Scientist: The target is the putative DNA topology modulation protein FlaR from Hyphomicrobiales: MGGPKRILILGPSGAGKSTLARAIGKRLNIPVVHLDAINWNPGWVQADTESFRERVAEWAMQDAWVMDGNYTNHLDLRMPRAEAVIWLDLPRSVYFPRAVWRSIRHYGRERGDVGVGNRERFELSFLLDWVWTYPKRSRAHHAELMANPPAEISGIILKSRKEVARFTKTLPNSLEIRHSQDQR

The starting minibinder is: MSLFDEFIEEFLEELKDKGIDEVTEEIIESFFSLVFNDYKNGEITAEELERAMKLFILFFAKANGELTKKEIKKFFKVMEKFVEKLKKEKEQ

The predicted pose of the binder on its target:
């Protein structure tokens, strides 16, 4: 019934994309696709470029999905199919500390001990450089996309941690613009 | 003034003495606040708090290349002093 079933989530690591994607997937009972999990093998070994693009295309052709991941060079595959785009537009001073803390907690829990080992430190350093450079690599393109969305796509921009948290918590109200919560 | 507030003031003063800019100070303060909130909520231990703060400074030192080993050790001592105060406060 009603709301969008193909949803893109854009923004830097640490903004809350994965949490939001999972919340949407659970609420709408639709698949969640974390593009980083498709593109990166263990140890930050990038998947073959043509294989990655093919997998993105295959997912984009499905009837329902929430895709978490920027991958600007592959928006040509996803945008024609998307019904909504949610952009988490947070400043580096907000998303970067959050990305780092999430990663440190993740590695600490997997080890069951006092933190991040040498291999994990190397992997984290590479990831942090990538996260740090989001404004230079991607933000201008995402801003332009959201300023001029294709006519059939609902655009939502969230500009603070409070907005992201509230949107994630009250999900039905925002995603059901065509399907009112007032039915209750 | 809380122990965390005193720690942050002391830590940022040391950063300013080394010429670290305000943007970097804001990022470090944000990280320390995030980790400290998890400590206050009982999600991590004092030892885990200390380790997270030290690891973050090491990542920044590597990324910026601006801090010597001697400077990093000084920042670690400020963190260790703060965590010791937290442990004593909890015992009371």

Colleague: All structures and binding changes here are computed predictions, with no measurement to confirm them.

Scientist: The binder's Leu34, in helix 2, rests against the target's Arg98 and Trp101. True or false: isoleucine in its place would boost affinity.

Colleague: False; predicted affinity stays level. Isoleucine keeps both contacts and adds the target's Pro97, while binder Glu26 loses target Ser93. A similar-sized hydrophobic residue seems tolerated, but leucine stays.

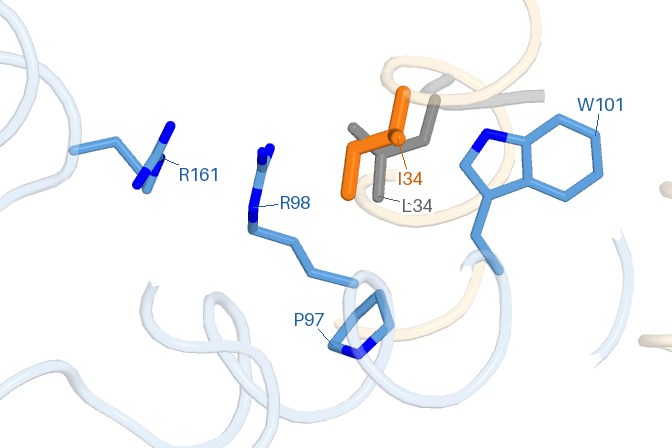
Isoleucine (orange) in place of Leu34 (gray), with target Pro97, Arg98 and Trp101 in blue. Throughout, dashed lines are the polar contacts of just the one model drawn; the text follows the consensus of the predictions, so the two can differ.

Scientist: Binder Ala63, in helix 3, has no steady target contact. Tell me what glutamine in its place does to affinity.

Colleague: Leaves it about unchanged in the predictions. Glutamine hydrogen-bonds to target Asp129, and binder Arg51 gains a salt bridge to target Asp113. These may only repay the cost of displacing water.

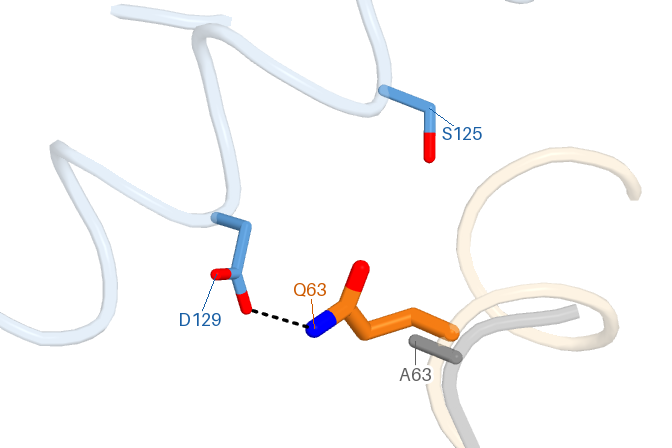
Glutamine in place of Ala63, with target Ser125 and Asp129.

Scientist: The binder's loop residue Ile44 touches target Trp101. How does binding shift, if at all, with tyrosine there?

Colleague: It is predicted to shift sharply downward. Tyrosine touches target Trp101 and Arg105, but helix 3 contacts rearrange: binder Phe56 loses target Phe96 and binder Phe60 loses target Trp132, though others form. The larger ring may change how the binder sits.

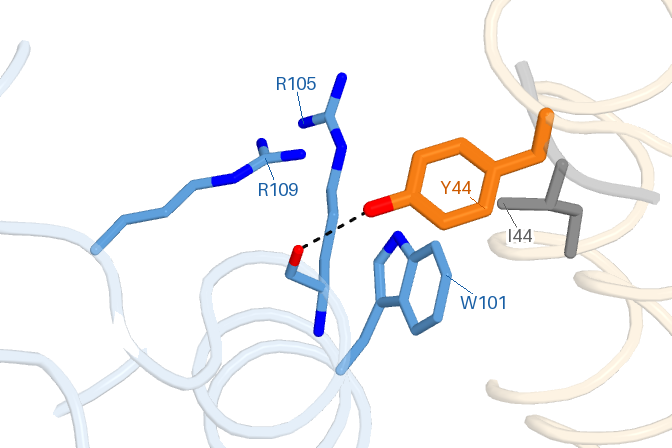
Tyrosine in place of Ile44, with target Trp101, Arg105 and Arg109.

Scientist: Binder Ala52, in helix 3, also touches target Trp101. For the mutant with isoleucine there, which way does binding go?

Colleague: Downward: predicted binding deteriorates greatly. No reliable bound arrangement emerges, so there are no contacts to interpret. Perhaps a branched side chain cannot fit beside the tryptophan.

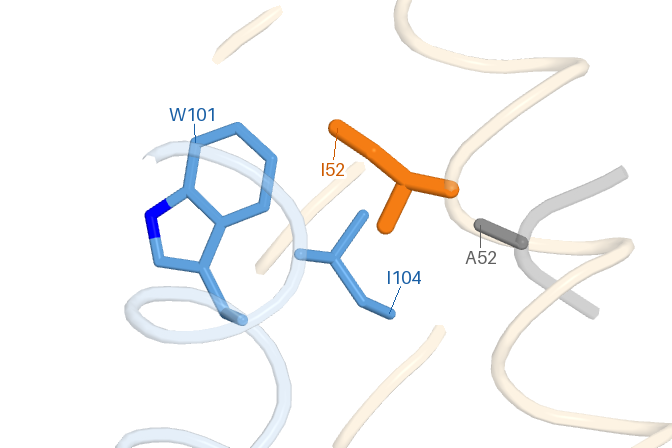
Isoleucine in place of Ala52, with target Trp101 and Ile104.

Scientist: Binder Phe31, in helix 2, nestles among target Pro97, Val100, Trp101 and Ile104. What verdict would you give leucine in its place?

Colleague: Very unfavourable; modelled binding falls steeply. Leucine reaches only Pro97 and Val100, and binder Glu26 and Ile27 lose target Ser93. It is probably too small to span this hydrophobic patch.

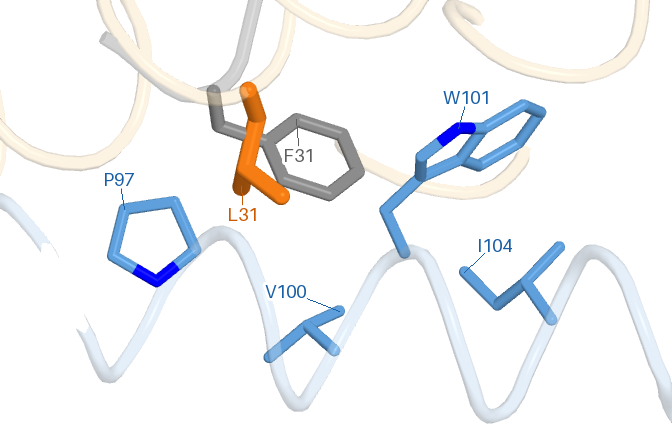
Leucine in place of Phe31, with target Pro97, Val100, Trp101 and Ile104.

Scientist: Binder Phe56, in helix 3, lies against target Phe96 and Val100. True or false: tyrosine there would boost affinity.

Colleague: False; predicted affinity goes down. Tyrosine keeps Val100 but loses Phe96, which binder Phe59 picks up, and binder Phe60 loses target Trp132. The added hydroxyl likely suits these nonpolar surroundings poorly.

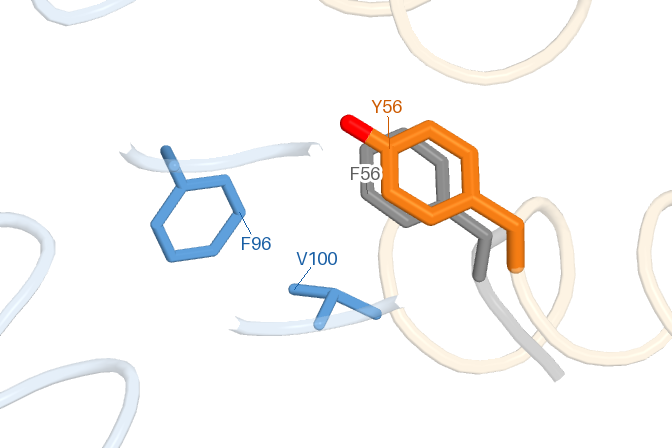
Tyrosine in place of Phe56, with target Phe96 and Val100.

Scientist: Back to binder Leu34, beside target Arg98 and Trp101. Tell me what phenylalanine in its place does to affinity.

Colleague: Lowers it, by prediction. The ring adds target Pro97 and Arg161, but binder Glu26, Phe56 and Phe60 each lose packing. Extra bulk here may disturb the fit elsewhere.

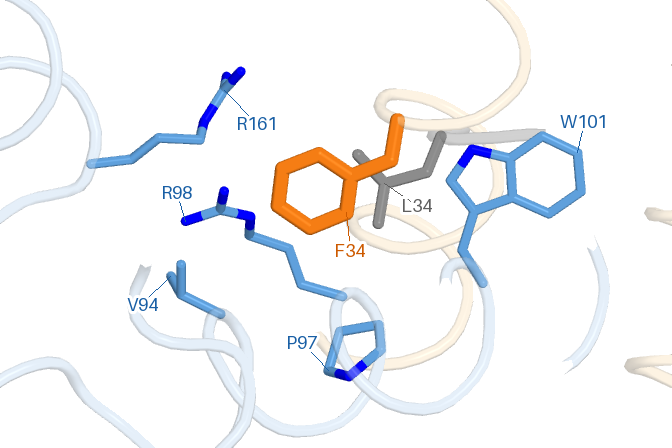
Phenylalanine in place of Leu34, with target Pro97, Arg98, Trp101 and Arg161.

Scientist: Binder Ser30, in helix 2, touches target Pro97. Could you tell me how binding shifts, if at all, with asparagine there?

Colleague: It shifts upward in the predictions. Asparagine keeps Pro97 and hydrogen-bonds to the backbone of target Ser93; its longer side chain probably bridges a gap that serine cannot. This mutant becomes the working design.

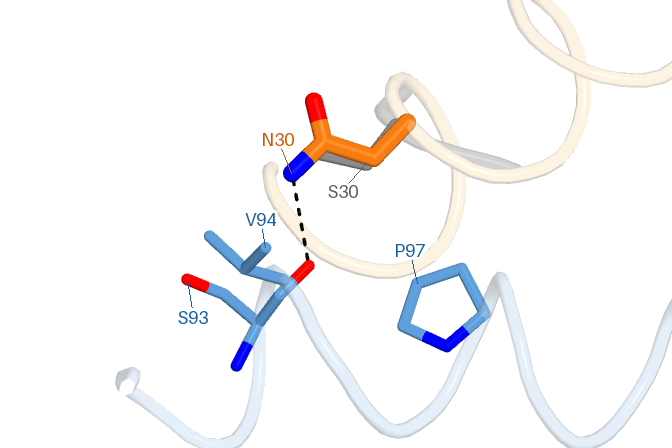
Asparagine in place of Ser30, with target Ser93, Val94 and Pro97.

Scientist: Binder Glu26, in helix 2, touches and hydrogen-bonds to target Ser93. For glutamine in its place, indicate the direction of any change in binding.

Colleague: No real change from the working design is predicted. Glutamine still touches Ser93 but loses the hydrogen bond, suggesting that bond contributes little.

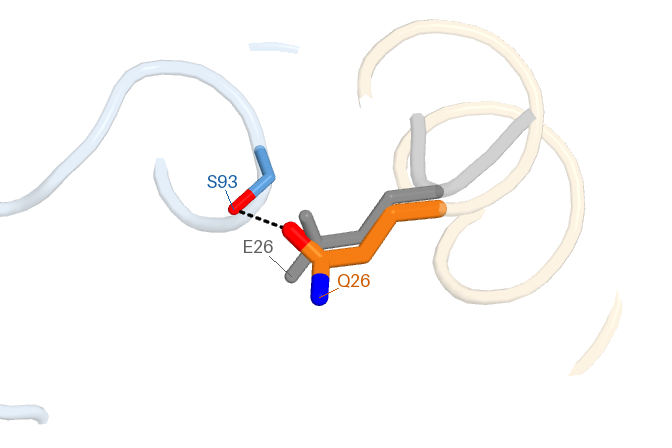
Glutamine in place of Glu26, with target Ser93.

Scientist: The binder's loop residue Glu43 forms a salt bridge with target Arg105. What is your verdict on valine there?

Colleague: Neutral; computed binding is flat. Valine only grazes Arg105. The lost bridge may be dispensable because binder Asp38 also pairs with that arginine.

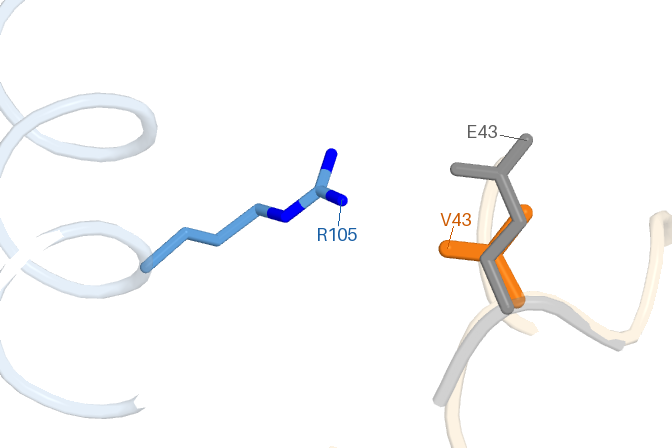
Valine in place of Glu43, with target Arg105.

Scientist: Binder Phe60, in helix 3, leans on target Trp132. True or false: methionine in its place would boost affinity.

Colleague: False; expected affinity stays level. Methionine keeps the Trp132 contact, so a flexible hydrophobic chain apparently substitutes for the ring.

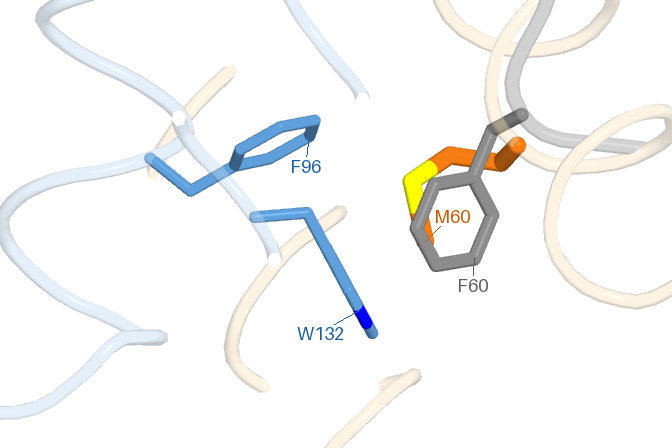
Methionine in place of Phe60, with target Phe96 and Trp132.

Scientist: Binder Val23, in helix 2, makes no lasting target contact. Tell me what glutamate there does to affinity.

Colleague: Raises it, according to the predictions. Glutamate forms a salt bridge with target Arg92, although binder Phe56 loses target Phe96. The new charge pair likely extends the interface. This swap joins Asn30 in the working design.

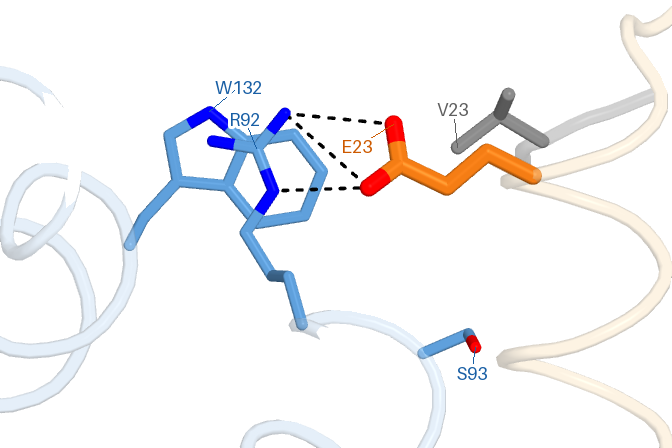
Glutamate in place of Val23, with target Arg92, Ser93 and Trp132.

Scientist: Binder Leu34 now touches target Pro97 and Arg98. How does binding shift, if at all, with arginine in its place?

Colleague: Predicted binding shifts far downward. Arginine lies against target Arg98 and Trp101, bringing positive charges together. Repulsion from Arg98 probably outweighs the contacts that binder Phe59 and Ala63 gain.

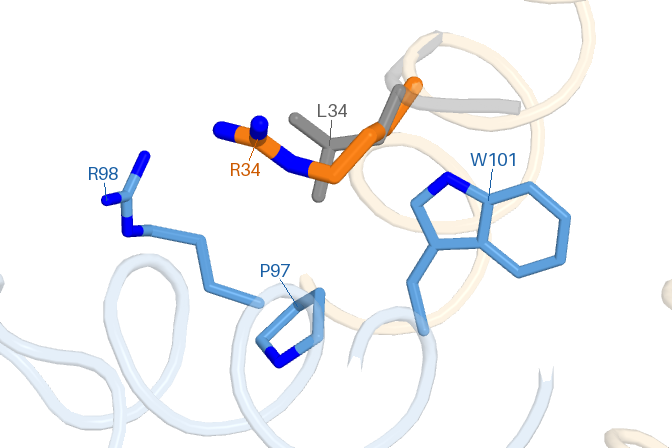
Arginine in place of Leu34, with target Pro97, Arg98 and Trp101.

Scientist: Binder Ala63 still lacks a steady partner. For the phenylalanine mutant, indicate the direction of any change in binding.

Colleague: No directional change is predicted. The ring meets target Leu128, and binder Phe59 gains target Phe96. This position may be too peripheral for added packing to matter.

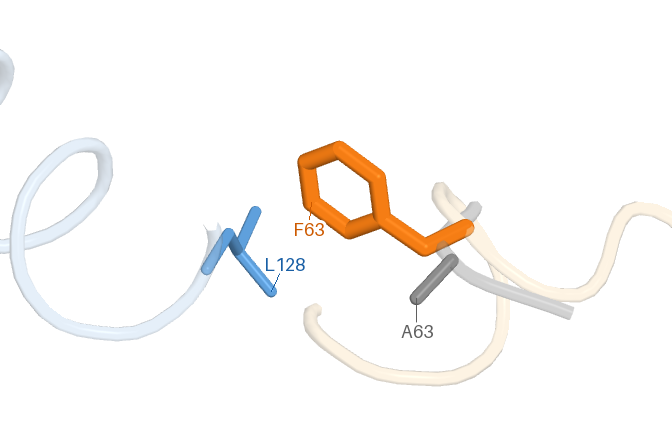
Phenylalanine in place of Ala63, with target Leu128.

Scientist: What verdict would you give glutamine in place of binder Phe31, which contacts target Pro97, Val100, Trp101 and Ile104?

Colleague: Strongly unfavourable; predicted binding drops a long way. Like leucine, glutamine loses Trp101 and Ile104, and binder Phe60 also loses target Phe96. With polar and nonpolar replacements both faring badly, the ring's size and shape seem to matter.

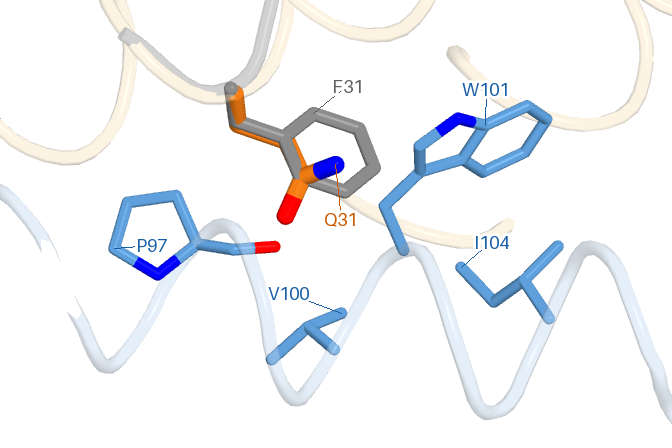
Glutamine in place of Phe31, with target Pro97, Val100, Trp101 and Ile104.

Scientist: Binder Glu14, in helix 1, has no stable target contact. True or false: glutamine there would boost affinity.

Colleague: False; modelled affinity stays level. Glutamine finds no partner either, presumably because the position is too far from the target.

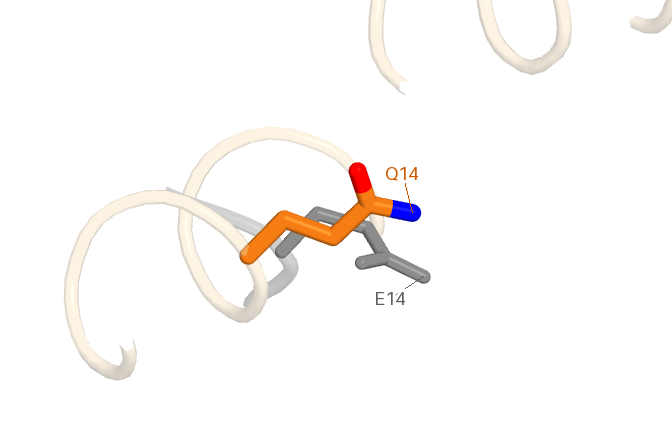
Glutamine in place of Glu14, with no target residue near enough to draw.

Scientist: Return to binder Ala52, against target Trp101. Tell me what leucine in its place does to affinity.

Colleague: Lowers it greatly in the predictions. Leucine touches Trp101, but binder Ile44 loses that tryptophan and binder Leu55 loses target Ile104. Together with the isoleucine swap, this suggests that bulk here wedges the surfaces apart.

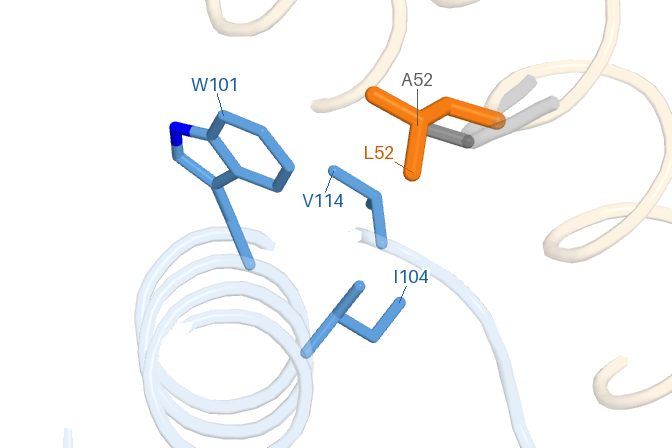
Leucine in place of Ala52, with target Trp101, Ile104 and Val114.

Scientist: Binder Asn64, in helix 3, has no consistent target contact. How does binding shift, if at all, with threonine there?

Colleague: It isn't predicted to shift. Threonine finds no steady partner either. Elsewhere, binder Glu43 and Phe59 gain packing while binder Phe60 loses target Phe96, with no apparent net effect.

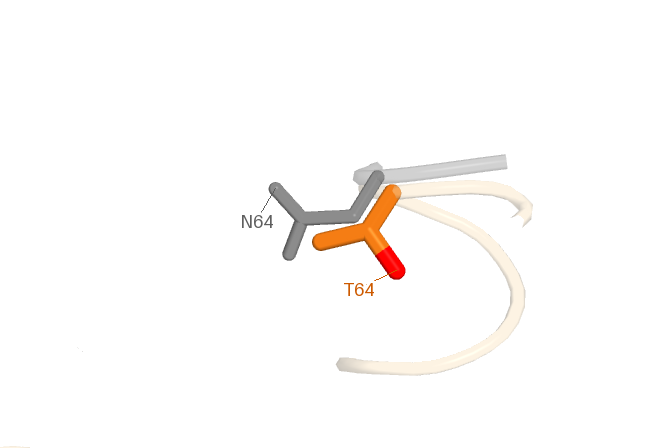
Threonine in place of Asn64, with no target residue near enough to draw.

Scientist: Which design comes out best overall?

Colleague: The working design, with glutamate in place of Val23 and asparagine in place of Ser30. It is predicted to bind better than the start, and its interface is modelled with confidence. Its sequence is: MSLFDEFIEEFLEELKDKGIDEETEEIIENFFSLVFNDYKNGEITAEELERAMKLFILFFAKANGELTKKEIKKFFKVMEKFVEKLKKEKEQ

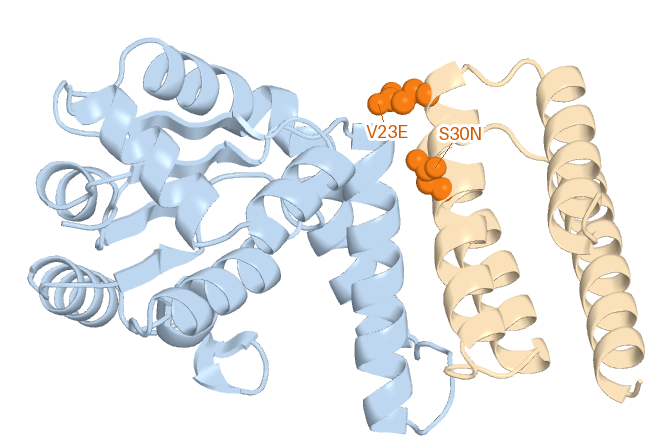
The final complex, with the target pale blue, the binder pale orange, and binder Glu23 and Asn30 as orange spheres.

Scientist: So what does this target want from a binder?

Colleague: The predictions favour a close hydrophobic fit of binder helices 2 and 3 over the target's Phe96, Pro97, Val100, Trp101 and Ile104. On the binder, that means phenylalanine at 31, a small alanine at 52, phenylalanine over tyrosine at 56, isoleucine over tyrosine at 44, and leucine or isoleucine at 34. Position 60 accepts phenylalanine or methionine.

Beside that core, they favour glutamate at binder position 23 to pair with target Arg92, and asparagine at 30 to reach the backbone of target Ser93. Binder positions 14, 26, 43, 63 and 64 appear indifferent to the swaps tried.

They argue against bulk beside target Trp101, smaller replacements for binder Phe31, and positive charge near target Arg98. Extra contacts alone do not ensure better predicted binding, especially when packing elsewhere is lost.